The target is a HepT-like domain-containing protein from the Terrabacteria group.

Target sequence: MSHDDYRVLAARIRAELEDIERVVDKAERAVRLIHQQPEEDLYVDAAAHNLHDFYSALERLFLQIAKVVDRSVPEGERWHRDLLEQMCLPMSTLRPSVIEANTASQLDEYLRFRHVVRNVYSFHIHPQRVVQLVDAMRPLFQEVAEQLKQFAQLLEQWSGEAERG

Starting minibinder sequence: SEAEELIAEFERRLDEAIEAVRRIRSPELRAQGETAARWGRILLQLAKEPGANLRSLQRNKESNIEAALEQIRKIERADRQ

Predicted starting complex, target first:
């Protein structure tokens, strides 16, 4: 296992978290506009789009971890859920857990919502559900971001130990 | 302190597990044990670091350290089969 691959992955994790925070900022701004103009449904679309991007970006990081560290990416109809579960299992692939089970349980709601966004016209999306998910989004982002930063630190230290011996 | 004593106990147990890994005859299983031991050392090293907002990290590190030790024991048992 190349220690340079782990360093690159750690750097990618840290950089992507900055972009994901901007997605959270946009979602929160969209919800404020929903409250100011509740008859306007375009802000619901903007919030839903950012909820979709939030999970998609996290999933992209989980896929890179599964590919680079685990050398095993789930396949099949349930691979999205299997990938999320893989991230919270300690040592299932001879590495520490990436995220806690409670954090994964909360993320599952965003995964299920993304499925809705991908499969229905925007006018079928319930504004109350969008607002609910955005309201919980920042505390969840703070949890997952901290856990991913800790994992990035583990990757960096793994690479440092390989160089020393 | 209680934290220092817990860390010292995990260090002793990890050292014992590392010695068990040295006795693993199967090269493939020994490599798996060495990987688990290395993660255990890194996790334990991070558990000794002070820092803000580390309660969740410390709990996760302790849980993952126990998992690493258990995995090494499972590998050792499989090698004897």
């Amino acid at each position: 296992m190349s220690h340079d691959d782990y360093r690159v992955l750690a750097a990618r994790i840290r950089a992507e978290l900055e972009d994901i925070e901007r997605v959270v900022d946009k979602a929160e701004r969209a919800v404020r506009l929903i409250h100011q103009q509740p008859e306007e449904d375009l802000y619901v679309d903007a919030a839903a789009h950012n909820l979709h991007d939030f999970y998609s970006a996290l999933e992209r990081l989980f896929l890179q971890i599964a590919k680079v560290v685990d050398r095993s990416v789930p396949e099949g109809e349930r691979w999205h859920r299997d990938l999320l579960e893989q991230m919270c299992l300690p040592m299932s692939t001879l590495r520490p857990s990436v995220i806690e089970a409670n954090t994964a349980s909360q993320l599952d709601e965003y995964l299920r919502f993304r499925h809705v966004v991908r499969n229905v016209y925007s006018f079928h999306i319930h504004p109350q559900r969008v607002v609910q998910l955005v309201d919980a989004m920042r505390p969840l982002f703070q949890e997952v971001a901290e856990q991913l930063k800790q994992f990035a630190q583990l990757l960096e230290q793994w690479s440092g130990e390989a160089e020393r011996g | 302190s209680e934290a220092e004593e817990l860390i010292a106990e995990f260090e002793r147990r990890l050292d014992e597990a590392i010695e068990a890994v040295r006795r693993i005859r199967s090269p493939e299983l020994r490599a798996q044990g060495e990987t688990a031991a290395r993660w255990g050392r890194i996790l334990l090293q991070l558990a000794k670091e002070p820092g803000a907002n580390l309660r969740s990290l410390q709990r996760n590190k302790e849980s993952n350290i126990e998992a690493a030790l258990e995995q090494i024991r499972k590998i050792e048992r499989a090698d004897r089969q």

Every structure and effect reported here comes from computational prediction rather than measurement.

Problem: Step 1 makes L43→F in helix 2 of the starting binder, the first parent. Is this expected to enhance or reduce affinity?

Solution: It is expected to reduce it greatly. Binder L43 rests against target P96 and L154, whereas the variant cannot be placed reliably. The bulky, rigid ring probably fits poorly in a space that suits leucine. L43 stays.

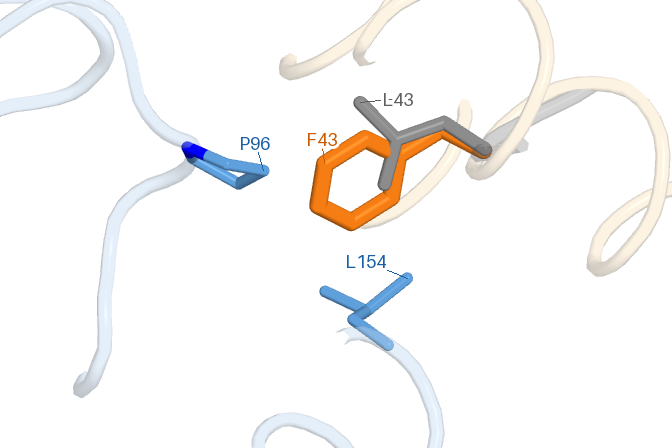
L43→F is overlaid on the parent's pose near target P96 and L154, with the old side chain gray, the new one orange and target residues blue. The close-ups each come from a single predicted structure, whose polar contacts are dashed; the text goes by what most predictions agree on, which may be fewer bonds.

Problem: Step 2 combines R38→Y in helix 2 with L57→Q in helix 3. Predict the outcome for complex formation.

Solution: It is predicted to be strongly disfavoured. Binder R38 lies against target W158, hydrogen-bonds to its backbone and forms a salt bridge with E161, while binder L57 contacts target Q150. The pair removes a charge and a hydrophobic side chain, and no dependable pose results. Neither edit can be blamed alone, and neither is kept.

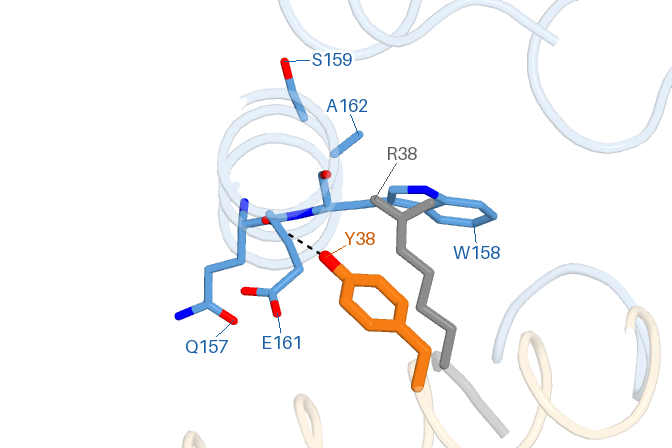
R38→Y is shown with target Q157, W158, S159, E161 and A162.

Problem: Step 3 makes R38→I alone. Does it leave predicted binding unchanged?

Solution: No, predicted binding goes down, and the binder's placement becomes uncertain. Isoleucine is hydrophobic, but its side chain can neither hydrogen-bond to the backbone of target W158 nor pair with E161. Those missing polar contacts are the likely cost. R38 stays.

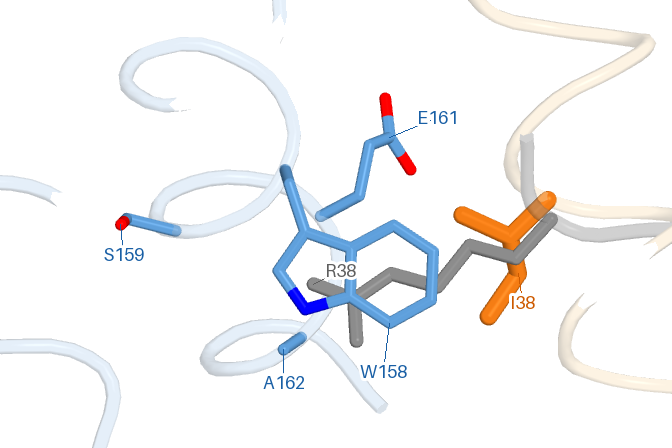
R38→I is shown with target W158, S159, E161 and A162.

Problem: Step 4 pairs R38→Y with W39→E in helix 2. Does the model make this a weaker binder?

Solution: Yes, it is predicted to be much weaker, with no trustworthy pose. Binder W39 nestles among target Y6, M91, R95, P96, L154 and W158 and hydrogen-bonds to the backbone of L94. Glutamate would put a charge in this largely nonpolar pocket while filling less of it. Since R38 changes too, the cost of W39→E alone is unknown. Both edits are dropped.

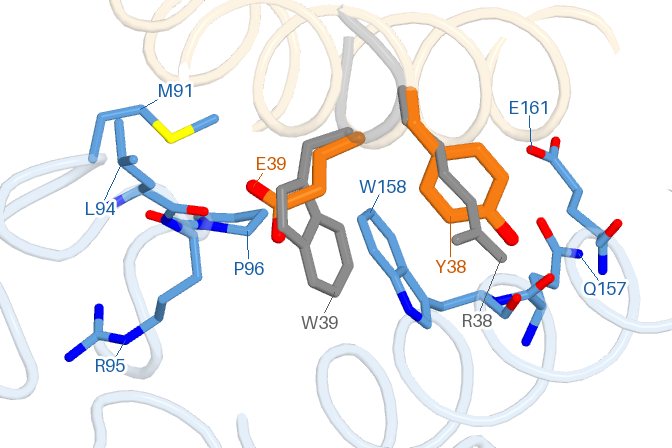
W39→E and R38→Y are overlaid on the parent's pose near target M91, L94, R95, P96, Q157, W158 and E161.

Problem: Step 5 makes Q32→L and L46→Y, both in helix 2. Classify predicted binding as increased, decreased or unchanged.

Solution: It is sharply decreased. In the parent, binder Q32 touches target L94, and binder L46 sits against target Q153, L154 and Q157. The variant has no well-defined placement. Tyrosine may be too large to lie against that target helix, but the edits are not separated. The parent stands.

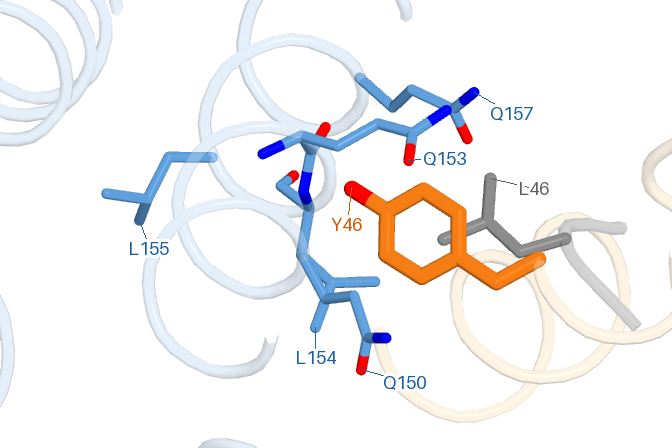
L46→Y is overlaid on the parent's pose near target Q150, Q153, L154, L155 and Q157.

Problem: Step 6 makes R38→M. How is predicted binding affected?

Solution: Very negatively, and the pose is uncertain. Methionine resembles arginine's long, flexible stem but lacks the charged tip that engages target E161 and the W158 backbone. Length and flexibility are apparently not enough. R38 stays.

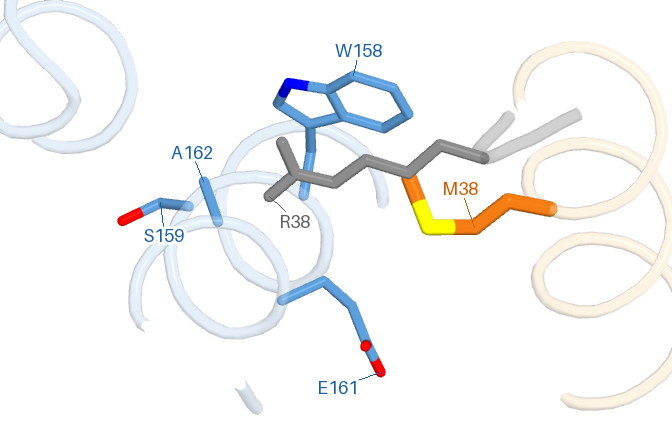
R38→M is shown with target W158, S159, E161 and A162.

Problem: Step 7 makes A36→Q in helix 2. Is it expected to enhance or reduce affinity?

Solution: It is expected to do neither. Binder A36 only grazes target M91, and glutamine merely brushes target T93 and L94. The longer polar side chain seems to be tolerated beside this loop without finding a firm partner. It is not carried forward.

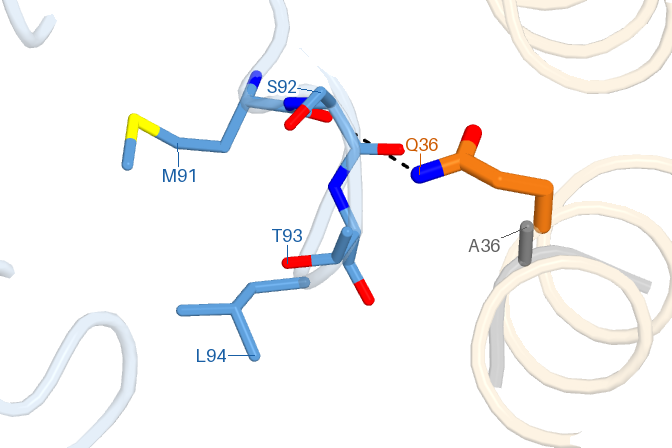
A36→Q is shown with target M91, S92, T93 and L94.

Problem: Step 8 makes R38→L. Predict the outcome for complex formation.

Solution: It is predicted to be strongly disfavoured, with no reliable pose. Leucine suits a helix, yet like isoleucine and methionine it offers target E161 no charge and the W158 backbone no side-chain donor. Together, these edits suggest that hydrophobic contact cannot replace arginine's polar interactions. R38 stays.

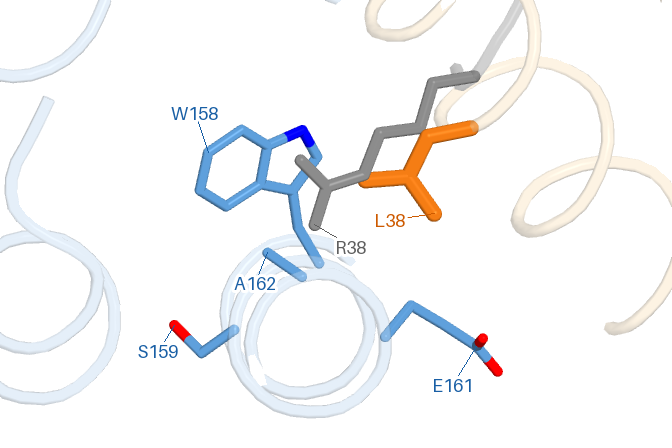
R38→L is shown with target W158, S159, E161 and A162.

Problem: Step 9 combines I42→L in helix 2 with S56→R in helix 3. Does it leave predicted binding unchanged?

Solution: No, predicted binding goes up. Binder L42 keeps isoleucine's contacts with target Q157, W158 and E161. Binder S56 skims target E100, while R56 skims E146, and binder R41 gains a salt bridge to target E161. Leucine's preference for helices or a positive charge near the glutamates could help, but the credit cannot be divided. Both edits enter the new parent.

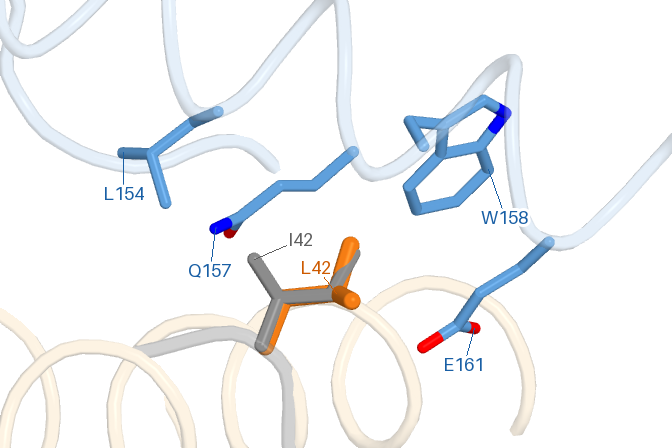
I42→L is shown with target L154, Q157, W158 and E161.

Problem: Step 10 makes A36→L. Does the model make this a weaker binder?

Solution: No, it is predicted to be much stronger. Binder A36 has no lasting contact in this parent, whereas leucine settles against target M91 and L94. Binder Q71 also gains contact with M91 and a hydrogen bond to its backbone. Since glutamine at position 36 makes little difference, the benefit probably comes from covering these hydrophobic residues with a nonpolar side chain. L36 is carried forward.

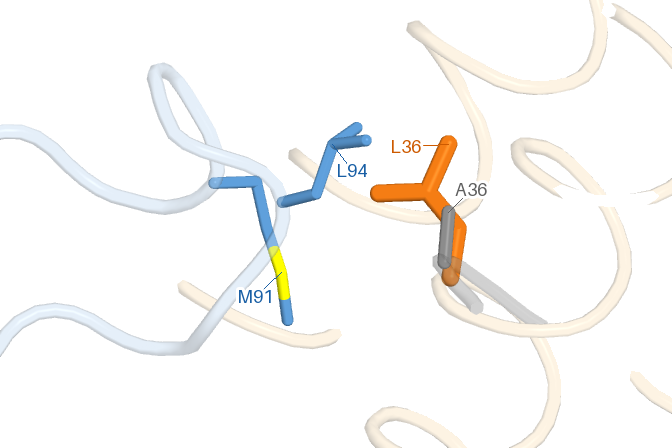
A36→L is shown with target M91 and L94.

Problem: Step 11 makes R41→L in helix 2. Classify predicted binding as increased, decreased or unchanged.

Solution: It is decreased. Binder R41's salt bridge to target E161 disappears, and leucine finds no steady partner. Binder Q32 and L36 also lose target L94, and binder W39 loses target Y6, while binder T35 and L36 pick up target T93. The salt bridge may help hold helix 2 in register. R41 stays.

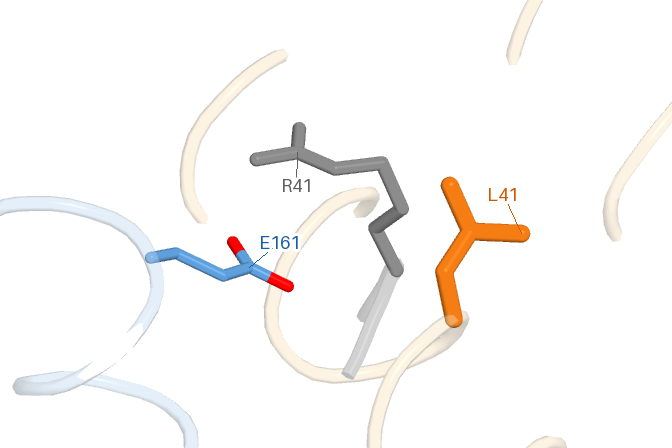
R41→L is shown with target E161.

Problem: Step 12 makes S63→H in helix 3. How is predicted binding affected?

Solution: Positively. Binder S63 makes no consistent contact, but histidine reaches target P90, and a flat ring is a plausible partner for proline. Binder R56 also gains a salt bridge to target E146. These gains apparently outweigh the loss of binder N60's contact with target E100 and binder Q71's contacts with target M91. H63 joins the parent.

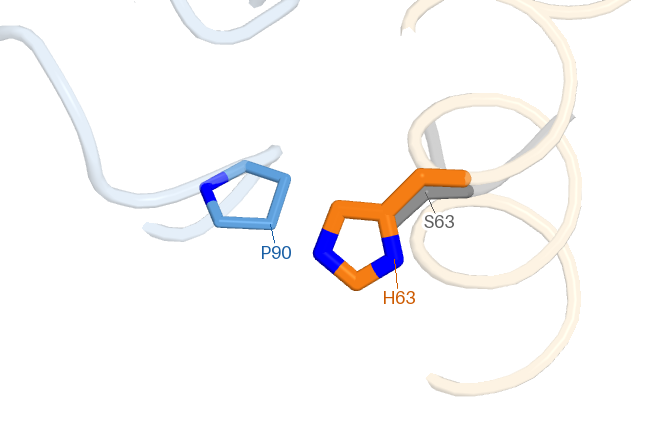
S63→H is shown with target P90.

Problem: Step 13 makes N64→V in helix 3. Is it expected to enhance or reduce affinity?

Solution: It is expected to reduce it greatly. Binder N64 touches target P96 and hydrogen-bonds to both the backbone and side chain of S97. Valine keeps only the P96 contact, and binder L36 and W39 lose target M91. New polar contacts elsewhere do not compensate, suggesting that the bonds to S97 help position the binder. N64 stays.

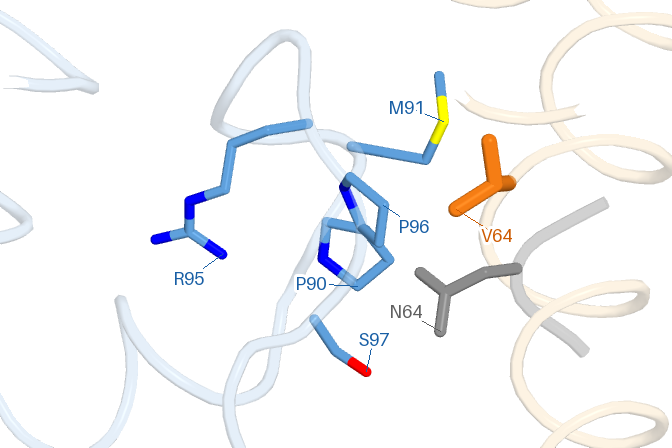
N64→V is shown with target P90, M91, R95, P96 and S97.

Problem: Step 14 makes N64→Q. Predict the outcome for complex formation.

Solution: It is predicted to be strongly disfavoured. Glutamine retains contact with target P96 and the bond to the S97 backbone, but loses the bond to the serine side chain. Binder Q32 and L36 shift from target L94 to T93. The amide is the same but sits one carbon farther out, so exact reach seems to matter as well as polarity. N64 stays.

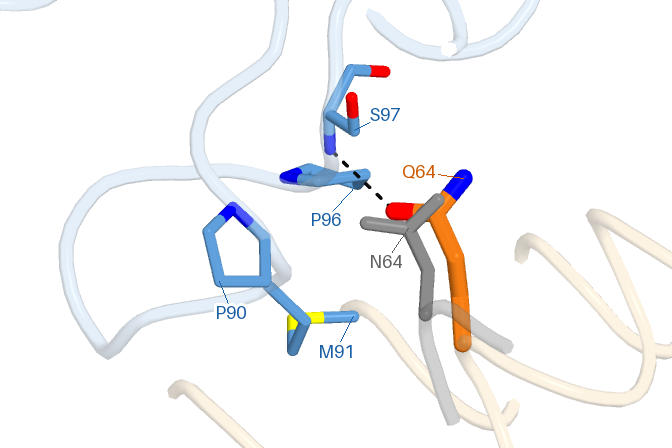
N64→Q is shown with target P90, M91, P96 and S97.

Problem: Step 15 makes L42→K in helix 2. Does it leave predicted binding unchanged?

Solution: No, predicted binding falls steeply, and the variant's placement is unresolved. Binder L42 covers target Q157 and W158. Although target E161 is nearby, this spot probably needs a branched hydrophobic group such as leucine or isoleucine, and lysine's charge may be costly to bury. L42 stays.

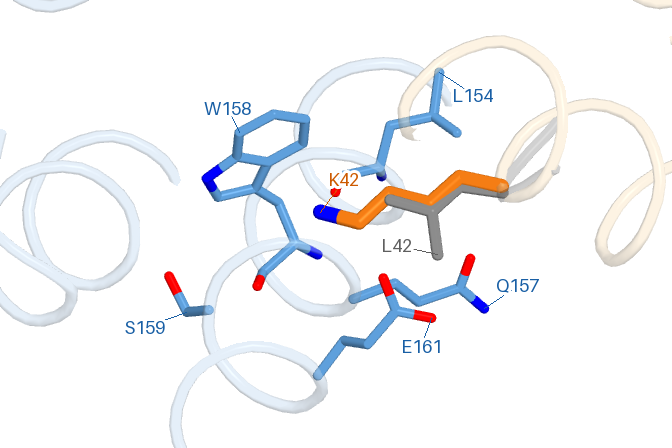
L42→K is overlaid on the parent's pose near target L154, Q157, W158, S159 and E161.

Problem: Step 16 combines L43→F in helix 2 with R56→E in helix 3. Does the model make this a weaker binder?

Solution: Yes, it is predicted to be much weaker. Binder F43 keeps target L154 but loses P96. Binder R56 now forms salt bridges with target E100, E143 and E146, whereas E56 makes no lasting contact, and binder L54 and L57 lose E146. Charge repulsion is plausible, but L43→F is already damaging alone in step 1, so the share due to R56→E is unclear. Neither edit is kept.

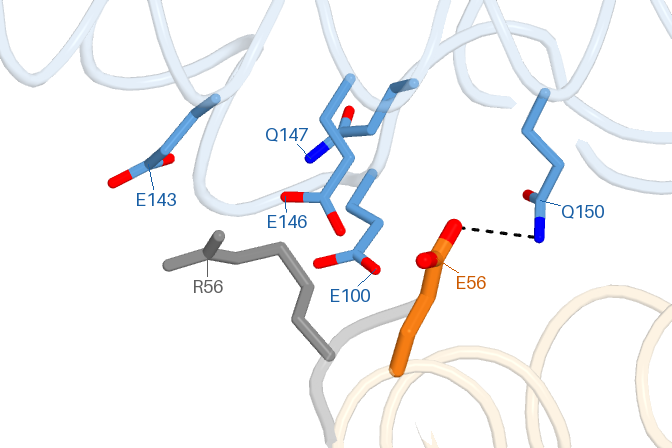
R56→E is shown with target E100, E143, E146, Q147 and Q150.

Problem: Step 17 makes A68→L in helix 3. Classify predicted binding as increased, decreased or unchanged.

Solution: It is greatly decreased. Both alanine and leucine touch target M91, but with leucine present, binder W39 loses that same methionine. Binder L54 also loses target E146, and new polar contacts elsewhere do not make up the difference. The extra bulk probably crowds a spot that is already filled. A68 stays.

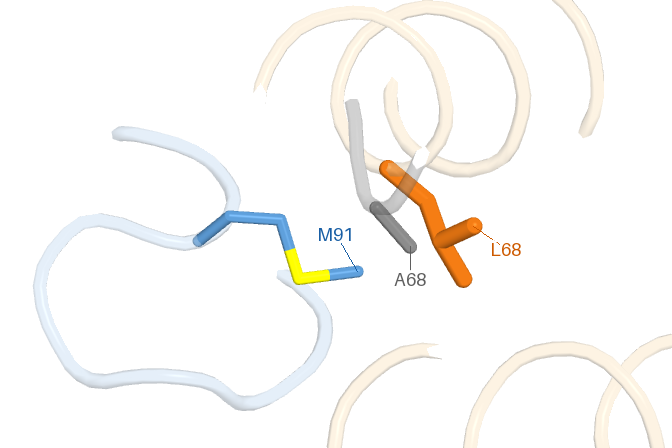
A68→L is shown with target M91.

Problem: Step 18 makes E5→R in helix 1. How is predicted binding affected?

Solution: It isn't, really. Neither side chain makes steady contact with the target, so the charge reversal is probably too far from the interface to matter. The parent is retained.

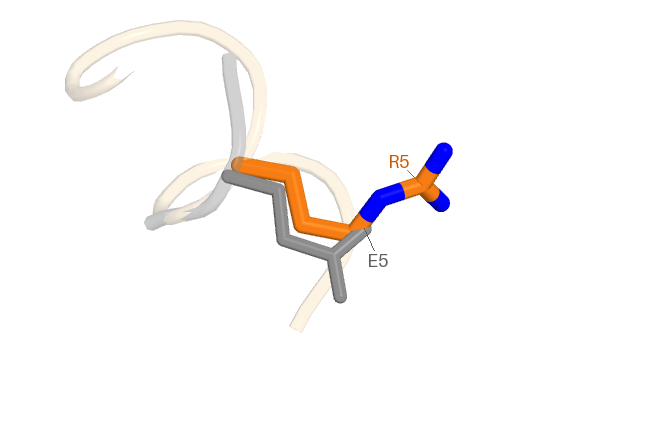
E5→R is shown, with no target residue close enough to be drawn.

The best design is the one from step 12, carrying A36→L, I42→L, S56→R and S63→H. It has a confidently modelled interface and is predicted to bind far better than the starting binder.

Final sequence: SEAEELIAEFERRLDEAIEAVRRIRSPELRAQGETLARWGRLLLQLAKEPGANLRRLQRNKEHNIEAALEQIRKIERADRQ

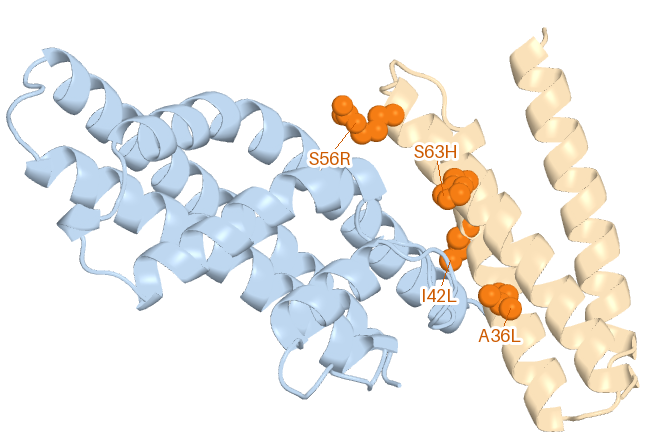
The whole final complex is shown with the target pale blue, the binder pale orange and the side chains that differ from the start as orange spheres.

The predictions favour a snug hydrophobic centre on binder helix 2. Binder W39 fills the pocket around target M91, P96, L154 and W158, and L36 covers target M91 and L94. Binder L42, L43 and L46 lie along the target helix that carries L154 and W158. On helix 3, a histidine at position 63 suits target P90, while position 68 does better with alanine beside target M91.

Around this centre, the predictions favour precisely placed polar groups. Binder R38 engages target E161 and the W158 backbone, and binder N64 makes both hydrogen bonds to target S97. Binder R41 is worth keeping, although its bridge to E161 is not a constant feature. Binder R56 complements target E100, E143 and E146, though its contribution is never isolated.

They argue against hydrophobic replacements for binder R38 or R41, lysine at 42, extra bulk at 43 or 68, and swapping N64 for valine or even the closely related glutamine.